# Reading an Interface One Edit at a Time: A Minibinder on UPF0102 Protein COT17_04970

## The starting design and how it sits

The target is UPF0102 protein COT17_04970, from an unclassified member of the Elusimicrobiota; the chain used here may be one domain of it. The binder is a minibinder of 86 residues. Every structure and every outcome described here is computed, not measured.

Target sequence: MRSIGGEYEEKASKYLEGLGYGIVERNFTIRGGEVDIVAREGGDTVFIEVKARRNASFGGPFEAVTPAKRRRIVKTALFYLKKNGIKIENIRFDVLGITEAGGKTEFELIKDAFYAEGYYV

Starting binder sequence: EPTLAEVSARRAQRFLEAFEENVAARGASPGSPGFEKLRRFYTEQALAHAEHILEDGRRHPERLSPEERVEVRRQAEEVVEKLAAR

Structure prediction before any mutation:
């Protein structure tokens, strides 16, 4: 059975591509962390967290990604940078909110939603 | 490798750019709830980012001179002023 996350990540990918993002990888996972989508946009490698709900409204991407979740995403991103020879100053973290209610899908993207605290990038 | 002051300057510019890009993507009008949420969000991010750099500079004074601390504060204030004027 396909997870609900996989369905939303497909919708997120199509939405982001429509905004000019080049999707590089989905569900990049290491021990201790994961990133939902890795993409290219504006000269940056972008790590996107997808926050999704099927029904009732949620707080959208302004709802904080917990400190623990941010640390796991940053850890995963740093591993990705090392694996692919990407400079830390060329990365960005975005949050994409998806709400599905009444057969309608709404997207809310925040670019540069948080940064790698120990690196201030 | 960039200095803390250089990272601060680059990030300050990126907060302003991100605000404008997010406003444009949503078609958010000044005064609308969505526009005001974005203004508040990036204002808070700019202030928090500057404070994190300043705290790191207190722990590692060799990485951030007194003159650079003043500049980091000025950069954050400029972002706040520019966002407020939007």
């Amino acid at each position: 059975m396909r997870s609900i996350g996989g369905e939303y990540e497909e919708k997120a990918s199509k939405y982001l591509e429509g905004l000019g993002y080049g999707i590089v990888e989905r569900n990049f996972t290491i021990r201790g962390g994961e990133v939902d989508i890795v993409a290219r946009e504006g000269g940056d490698t972008v790590f996107i967290e997808v926050k999704a709900r099927r029904n009732a409204s949620f707080g959208g991407p302004f709802e904080a990604v917990t400190p623990a979740k941010r640390r796991r995403i940053v850890k995963t991103a740093l591993f990705y940078l090392k694996k692919n020879g990407i400079k830390i100053e060329n990365i960005r973290f975005d949050v994409l909110g998806i709400t599905e209610a009444g057969g309608k899908t709404e997207f809310e993207l925040i670019k540069d939603a948080f940064y790698a605290e120990g690196y201030y990038v | 490798e960039p200095t803390l002051a250089e990272v601060s300057a680059r990030r300050a510019q990126r907060f302003l750019e991100a605000f404008e890009e997010n406003v444009a993507a949503r078609g958010a009008s000044p005064g609308s709830p969505g526009f005001e949420k974005l203004r508040r969000f990036y204002t808070e991010q700019a202030l928090a980012h500057a404070e994190h750099i300043l705290e790191d500079g207190r722990r590692h004074p060799e990485r951030l001179s007194p003159e650079e601390r003043v500049e980091v504060r000025r950069q954050a204030e400029e972002v706040v002023e520019k966002l407020a004027a939007r």

Two binder helices meet the target. On helix 1, L4 and V7 rest against the target's Y120, R11 and R14 form salt bridges with the target's D112, E21 pairs with K111, and R26 pairs with E108. On helix 2, F41 sits against the target's F62, I110 and A113, Y42 and Q45 hydrogen-bond to the target's backbone, and H49, H52, I53 and D56 gather around Y120. The target thus offers charged residues, exposed backbone and an aromatic patch near its C-terminus. Each candidate below is compared with the parent, the best design so far.

## P2R

P2 lies in the loop before helix 1 and has no steady contact with the target. The edit puts a long, positively charged side chain there. The binder bearing P2R is predicted to stick to the target about as well as the parent, which is kept. R2 only grazes the target's Y120, so the added charge probably finds no firm partner.

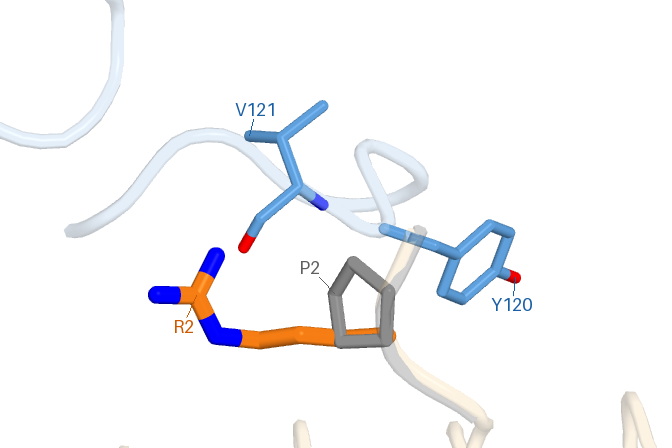
Close-up of P2R, with the old side chain in gray, the new one in orange and the target's Y120 and V121 in blue; the old binder is laid onto the new pose. Only one of the repeated predictions is pictured each time, with dashes for its possible hydrogen bonds; only those that persist from model to model count as bonds in the text.

## R11K

R11, on helix 1, forms a salt bridge with the target's D112 and hydrogen-bonds to the backbone of V121. Lysine keeps the positive charge on a different side chain. The affinity of the R11K variant, set against the parent, is predicted to come out ahead, and the edit is carried forward. K11 keeps the salt bridge and trades the hydrogen bond for contact with V121, which the binder's V7 now also touches. N22 loses its hydrogen bond to the backbone of K111. The added nonpolar contact around V121 may outweigh these losses.

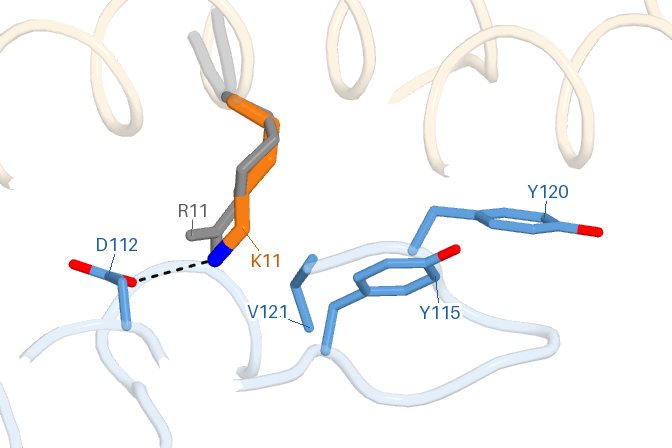
Close-up of R11K beside the target's D112, Y115, Y120 and V121.

## K11Q

K11 now bridges to the target's D112 and lies against V121. Glutamine is polar but uncharged. Now, when it comes to K11Q, binding to the target is predicted to get worse, and the parent stays. Q11 makes only glancing contact with D112 and Y115, while V7 leaves V121 and H49 loses its contacts with Y120. Glutamine cannot form the salt bridge, and it gains little contact in exchange, a likely cause of the drop.

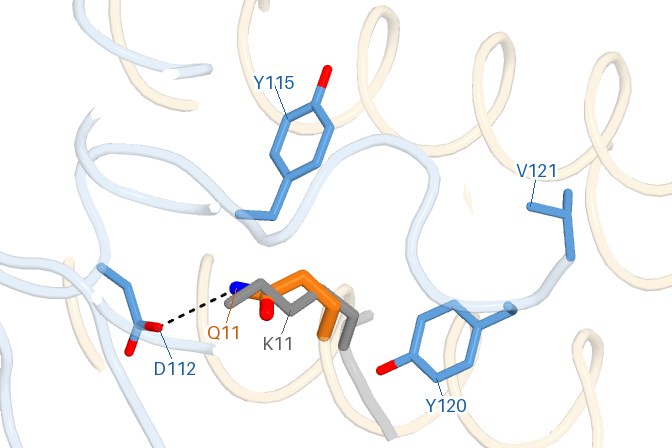
Close-up of K11Q beside the target's D112, Y115, Y120 and V121.

## L4S

L4, near the start of helix 1, rests against the target's Y120. Serine is smaller and polar. With L4S on the binder, predicted affinity is roughly matched to the parent's, and the edit is not carried forward. S4 still touches Y120. Nearby, H52 gives up its hydrogen bond to Y115, while the backbone of A48 gains one to the same residue. The side chain at this end of the helix probably carries little of the binding.

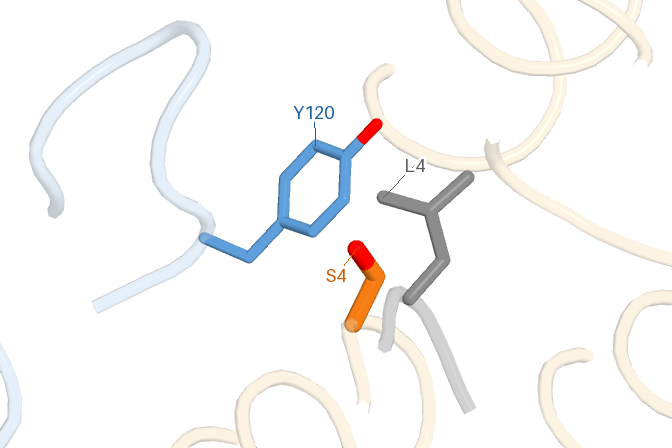
Close-up of L4S beside the target's Y120.

## A18L

A18, midway along helix 1, lightly touches the target's K111 and D112. Leucine is nonpolar too, but considerably larger. The binder bearing A18L is predicted to stick to the target far worse than the parent, which is retained. L18 actually makes fuller contact with K111 and D112, but V7 loses V121 and D56 loses its hydrogen bond to Y120. One possibility is that the extra bulk disturbs the fit of the helix, though the contacts alone do not account for so large a fall.

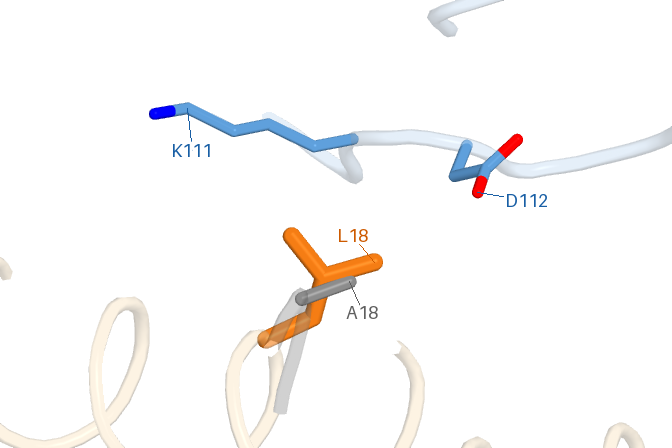
Close-up of A18L beside the target's K111 and D112.

## K11M

Position 11 is edited again, with K11 still bridging to D112 and touching V121. Methionine is long and flexible like lysine, but carries no charge. The affinity of the K11M variant, set against the parent, is predicted to come out about even, so the parent remains. The binder shifts on the target: M11 now sits against Y115 and E117, and V7 moves from Y120 and V121 to E117. R14 moves out of the reach of R92, a residue of like charge, and meets Y115. Nonpolar contact may make up for the lost salt bridge here, as it could not with glutamine.

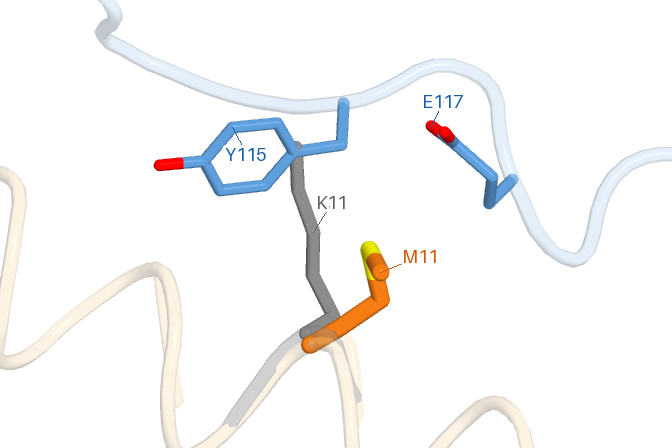
Close-up of K11M beside the target's Y115 and E117, with the old binder laid onto the new pose.

## K11Y

The same lysine, with the same contacts to D112 and V121, is replaced by tyrosine, which is bulky and aromatic. Now, when it comes to K11Y, binding to the target is predicted to get much worse, and the edit is dropped. The model does not settle on a trustworthy arrangement, so there are no new contacts to interpret. Tyrosine's rigid ring may simply fit poorly where flexible chains are accepted.

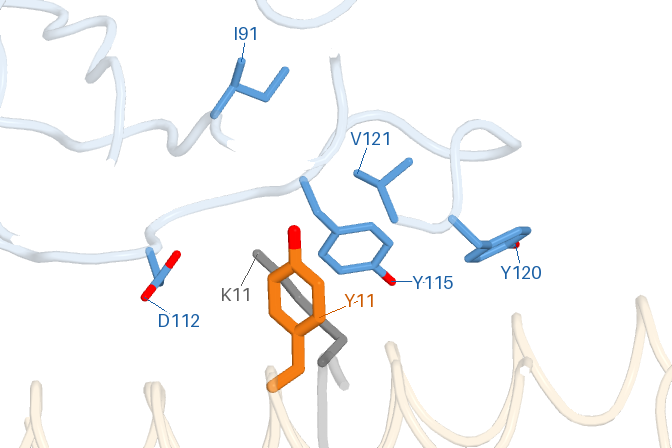
Close-up of K11Y beside the target's I91, D112, Y115, Y120 and V121.

## F15Y + D56E

Two edits arrive together. F15, on helix 1, only brushes the target's D112; D56, on helix 2, hydrogen-bonds to Y120 and lies against it. Tyrosine adds a hydroxyl to the ring, and glutamate lengthens the acid. With F15Y and D56E on the binder, predicted affinity is increased relative to the parent, and both are carried forward. Y15 adds a light touch on Y115, and E56 keeps both of D56's contacts. Contacts this similar do not explain the gain, nor show which edit earns it.

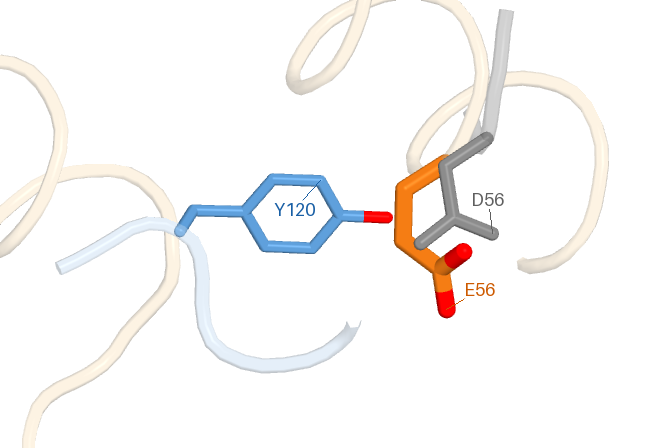
Close-up of D56E beside the target's Y120.

## K37E

K37, on helix 2, rests against the target's F62 at the edge of the interface. Glutamate reverses its charge. The binder bearing K37E is predicted to stick to the target about as well as the parent, which is kept. E37 also rests against F62. With no charged partner in contact, the sign of the charge probably matters little.

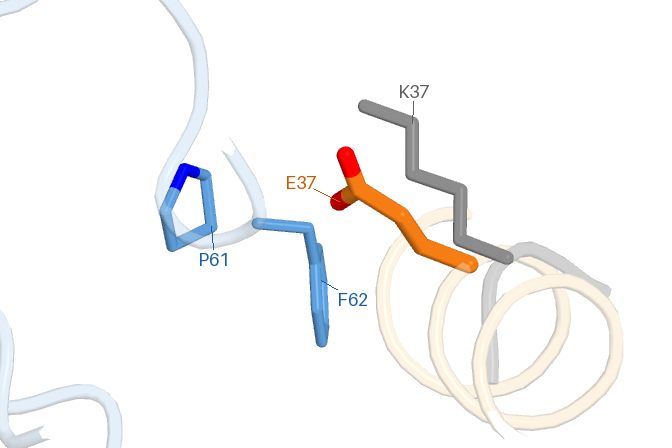
Close-up of K37E beside the target's P61 and F62.

## N22T

N22, on helix 1, passes close to the target's L109, I110 and K111 without firm contact. Threonine is also polar and of similar size, but has a methyl group. The affinity of the N22T variant, set against the parent, is predicted to come out far ahead, and the edit is carried forward. T22 hydrogen-bonds to the backbone of K111. Around it, A18 settles against D112, A25 against L19 and R26 against L109. The regained hydrogen bond and closer contact along the helix are a plausible source of the gain.

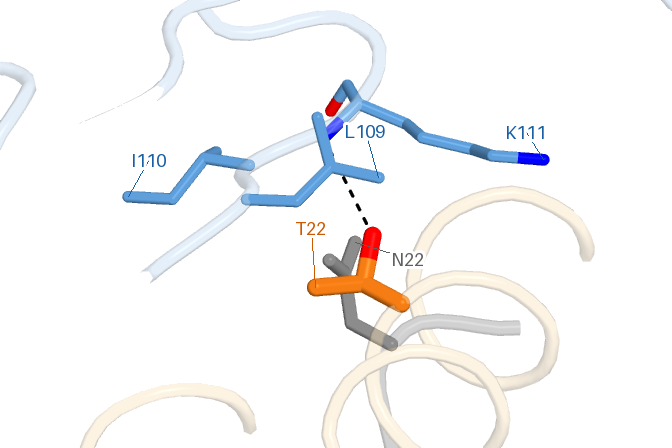
Close-up of N22T beside the target's L109, I110 and K111.

## R14W + E56M

R14, on helix 1, forms salt bridges with the target's D44 and D112 and hydrogen-bonds to the backbone of I91, despite lying near the like-charged R92. E56, on helix 2, hydrogen-bonds to Y120. Both charged residues become nonpolar ones. Now, when it comes to R14W and E56M, binding to the target is predicted to get much worse, and the parent stays. The binder shifts: W14 lies against R92, K111 and D112, M56 touches E89 and Y120, and K11 loses its salt bridge with D112. Losing charge pairing beside acidic residues is a likely factor, but the two edits cannot be separated.

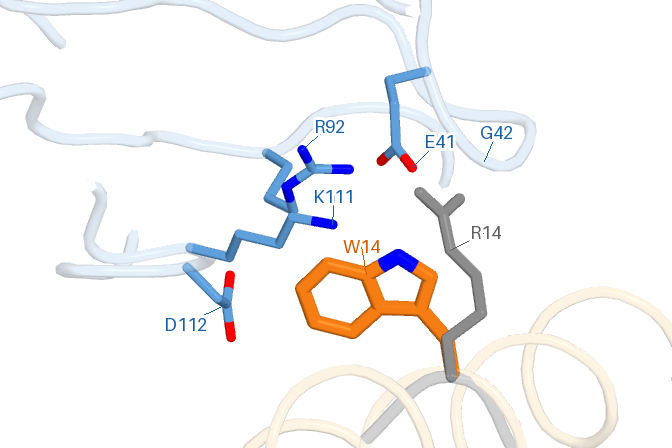
Close-up of R14W beside the target's E41, G42, R92, K111 and D112, with the old binder laid onto the new pose.

## R26M

R26, further along helix 1, forms a salt bridge with the target's E108, hydrogen-bonds to the backbone of L109 and touches both residues. Methionine keeps length but not charge. With R26M on the binder, predicted affinity is decreased relative to the parent, which is retained. M26 touches only E108. An uncharged, nonpolar chain cannot replace either polar interaction, which probably explains the loss.

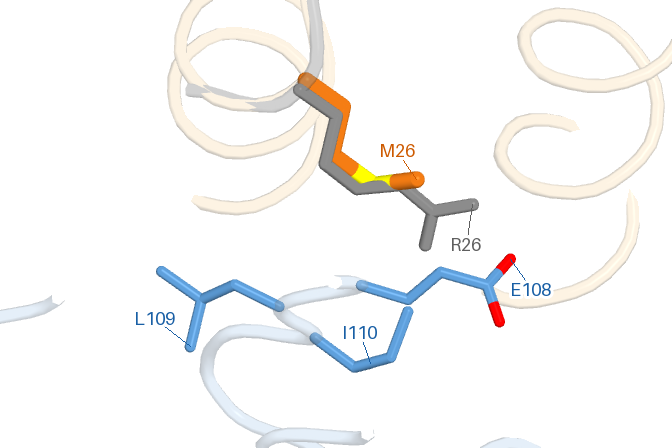
Close-up of R26M beside the target's E108, L109 and I110.

## I53K

I53, on helix 2, sits against the ring of the target's Y120. Lysine brings a positive charge to this nonpolar contact. The binder bearing I53K is predicted to stick to the target far worse than the parent, so the edit is dropped. K53 merely grazes Y119 and V121, and H49 loses both its contact with Y120 and its hydrogen bond to that residue's backbone. A charged chain is probably a poor substitute for a greasy one against this aromatic ring.

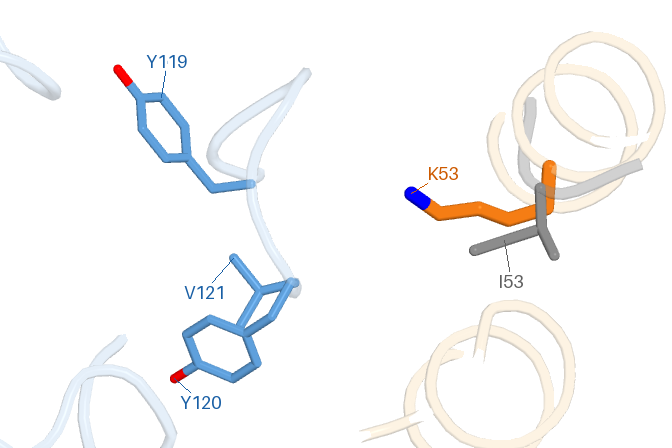
Close-up of I53K beside the target's Y119, Y120 and V121.

## E21W + Y42M

E21, on helix 1, pairs with the target's K111 but lies near the like-charged E41. Y42, on helix 2, hydrogen-bonds to the backbone of K111. The edits bring in a large aromatic and a flexible nonpolar chain. The affinity of the E21W and Y42M variant, set against the parent, is predicted to come out behind, and neither edit is kept. W21 spreads over L19, L109 and K111, but M42 makes only slight contact, and T22 loses its hydrogen bond to K111. The lost polar contacts around K111 may cost more than tryptophan adds, though the pair does not show which edit is to blame.

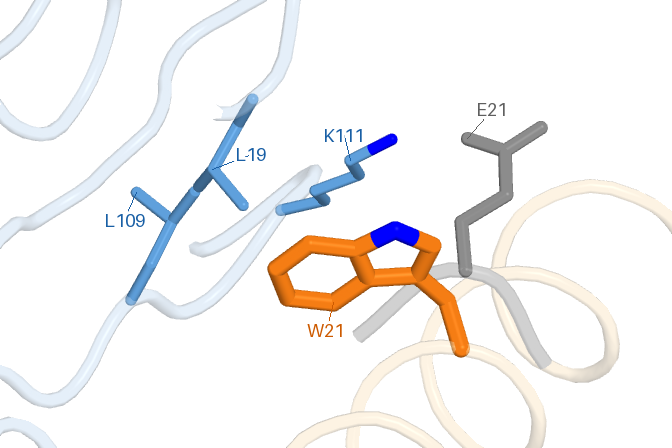
Close-up of E21W beside the target's L19, L109 and K111.

## K11I + A25V

K11 still bridges to the target's D112 and touches V121; A25, on the same helix, rests against L19. Isoleucine is nonpolar and shorter than lysine, and valine is slightly larger than alanine. Now, when it comes to K11I and A25V, binding to the target is predicted to get much worse, and the parent stays. I11 only skims Y115 and Y120, V25 still meets L19, and H49 loses its hydrogen bond to the backbone of Y120. Isoleucine offers neither the charge of lysine nor the reach of methionine, a possible reason, although A25V may contribute.

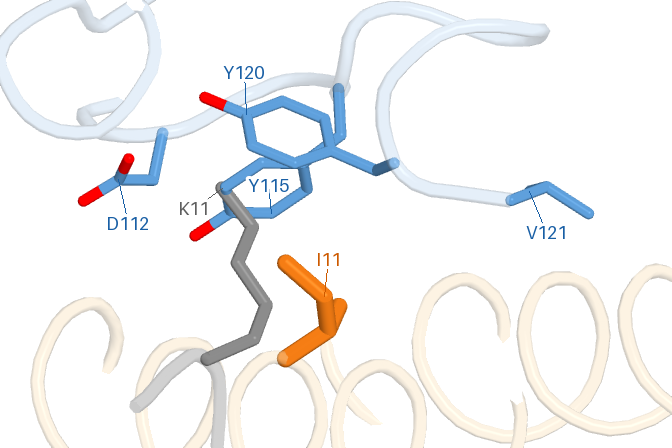
Close-up of K11I beside the target's D112, Y115, Y120 and V121.

## K37Q

In the current parent, K37 has no steady contact with the target. Glutamine removes its charge. With K37Q on the binder, predicted affinity is about matched to the parent's, and the edit is not carried forward. Q37 rests against F62, but contact at this edge seems to add little.

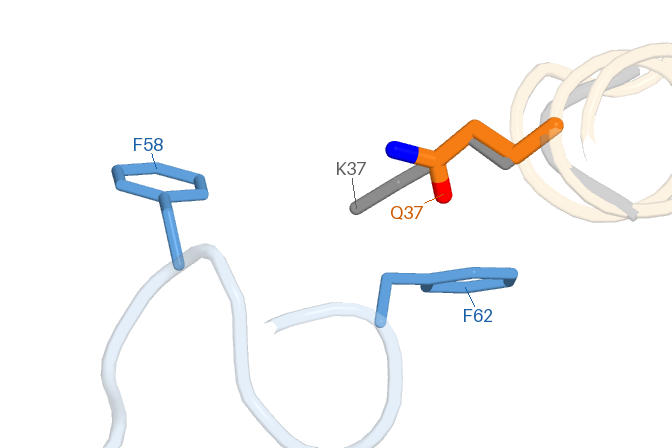
Close-up of K37Q beside the target's F58 and F62.

## Y42G

Y42 hydrogen-bonds to the backbone of the target's K111. Glycine removes the side chain altogether. The binder bearing Y42G is predicted to stick to the target far worse than the parent, which is kept. G42 has no steady contact, and T22 loses its own hydrogen bond to K111, while R10 gains a salt bridge with D44. Without a side chain, position 42 cannot hold K111's backbone, probably a large part of the cost.

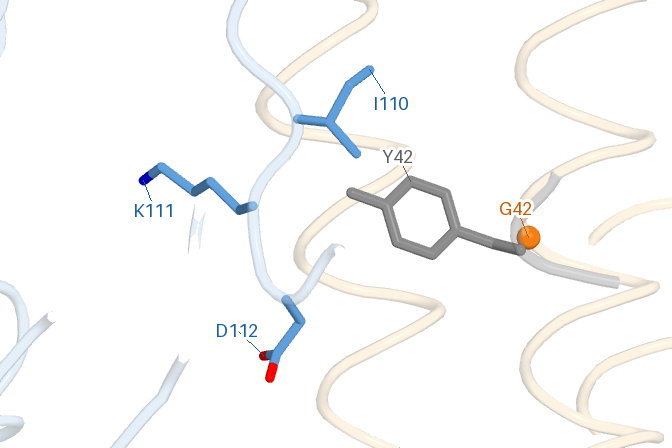
Close-up of Y42G beside the target's I110, K111 and D112.

## E21Q

E21 pairs with the target's K111 while sitting near E41. Glutamine is similar in size but neutral. The affinity of the E21Q variant, set against the parent, is predicted to come out about even, and the parent stands. Q21 still lies against K111, though A18 loses its contact with D112. Losing the attraction to K111 may be offset by relief from the repulsion of E41.

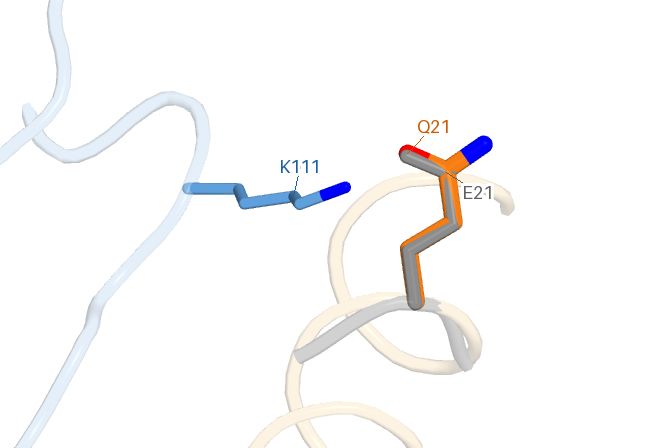
Close-up of E21Q beside the target's K111.

## The final design

The best design carries R11K, F15Y, N22T and D56E, and its predicted affinity is far better than that of the starting design.

Final binder sequence: EPTLAEVSARKAQRYLEAFEETVAARGASPGSPGFEKLRRFYTEQALAHAEHILEEGRRHPERLSPEERVEVRRQAEEVVEKLAAR

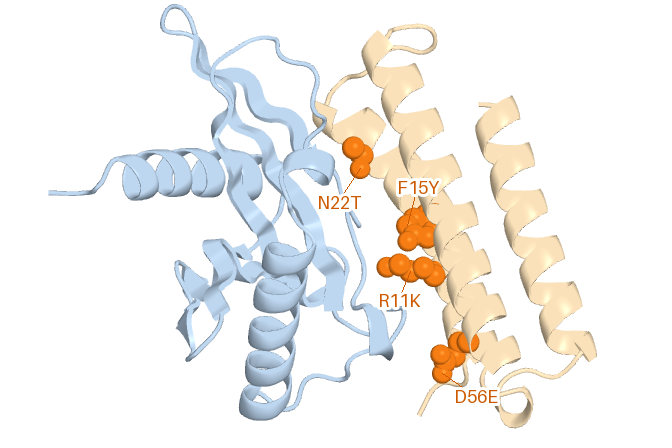
The whole final complex, with the target in pale blue, the binder in pale orange and the side chains that differ from the start as orange spheres.

## What this target wants from a binder

The predictions favor a helix 1 that matches the target's charges and reaches its backbone. Position 26 wants arginine, for E108 and the backbone of L109. Position 22 does best with threonine, beside K111. Position 11 favors lysine, which combines charge with contact near V121; methionine is tolerated, glutamine is worse, and tyrosine is much worse. Isoleucine also fares badly there, though tested only alongside A25V. Arginine at 14 looks valuable beside D44 and D112, but its replacement was tested only together with E56M. Position 18 should stay small.

On helix 2, position 53 wants a nonpolar side chain against Y120, not a charged one, and position 42 needs a real side chain, with tyrosine the best supported. Glutamate at 56 keeps a hydrogen bond to Y120, but its benefit cannot be separated from that of F15Y. F41, Q45, H49 and H52 also make contacts in the final model, though none was varied.

Positions 2, 4, 21 and 37 look more forgiving, at least for the single edits tried. What the predictions advise against is bulk at 18, charge at 53, and giving up polar partners around E108 and K111 without an equal return. More contact is not a sufficient goal: L18 touches more of the target than A18 does, and is still predicted to bind far worse.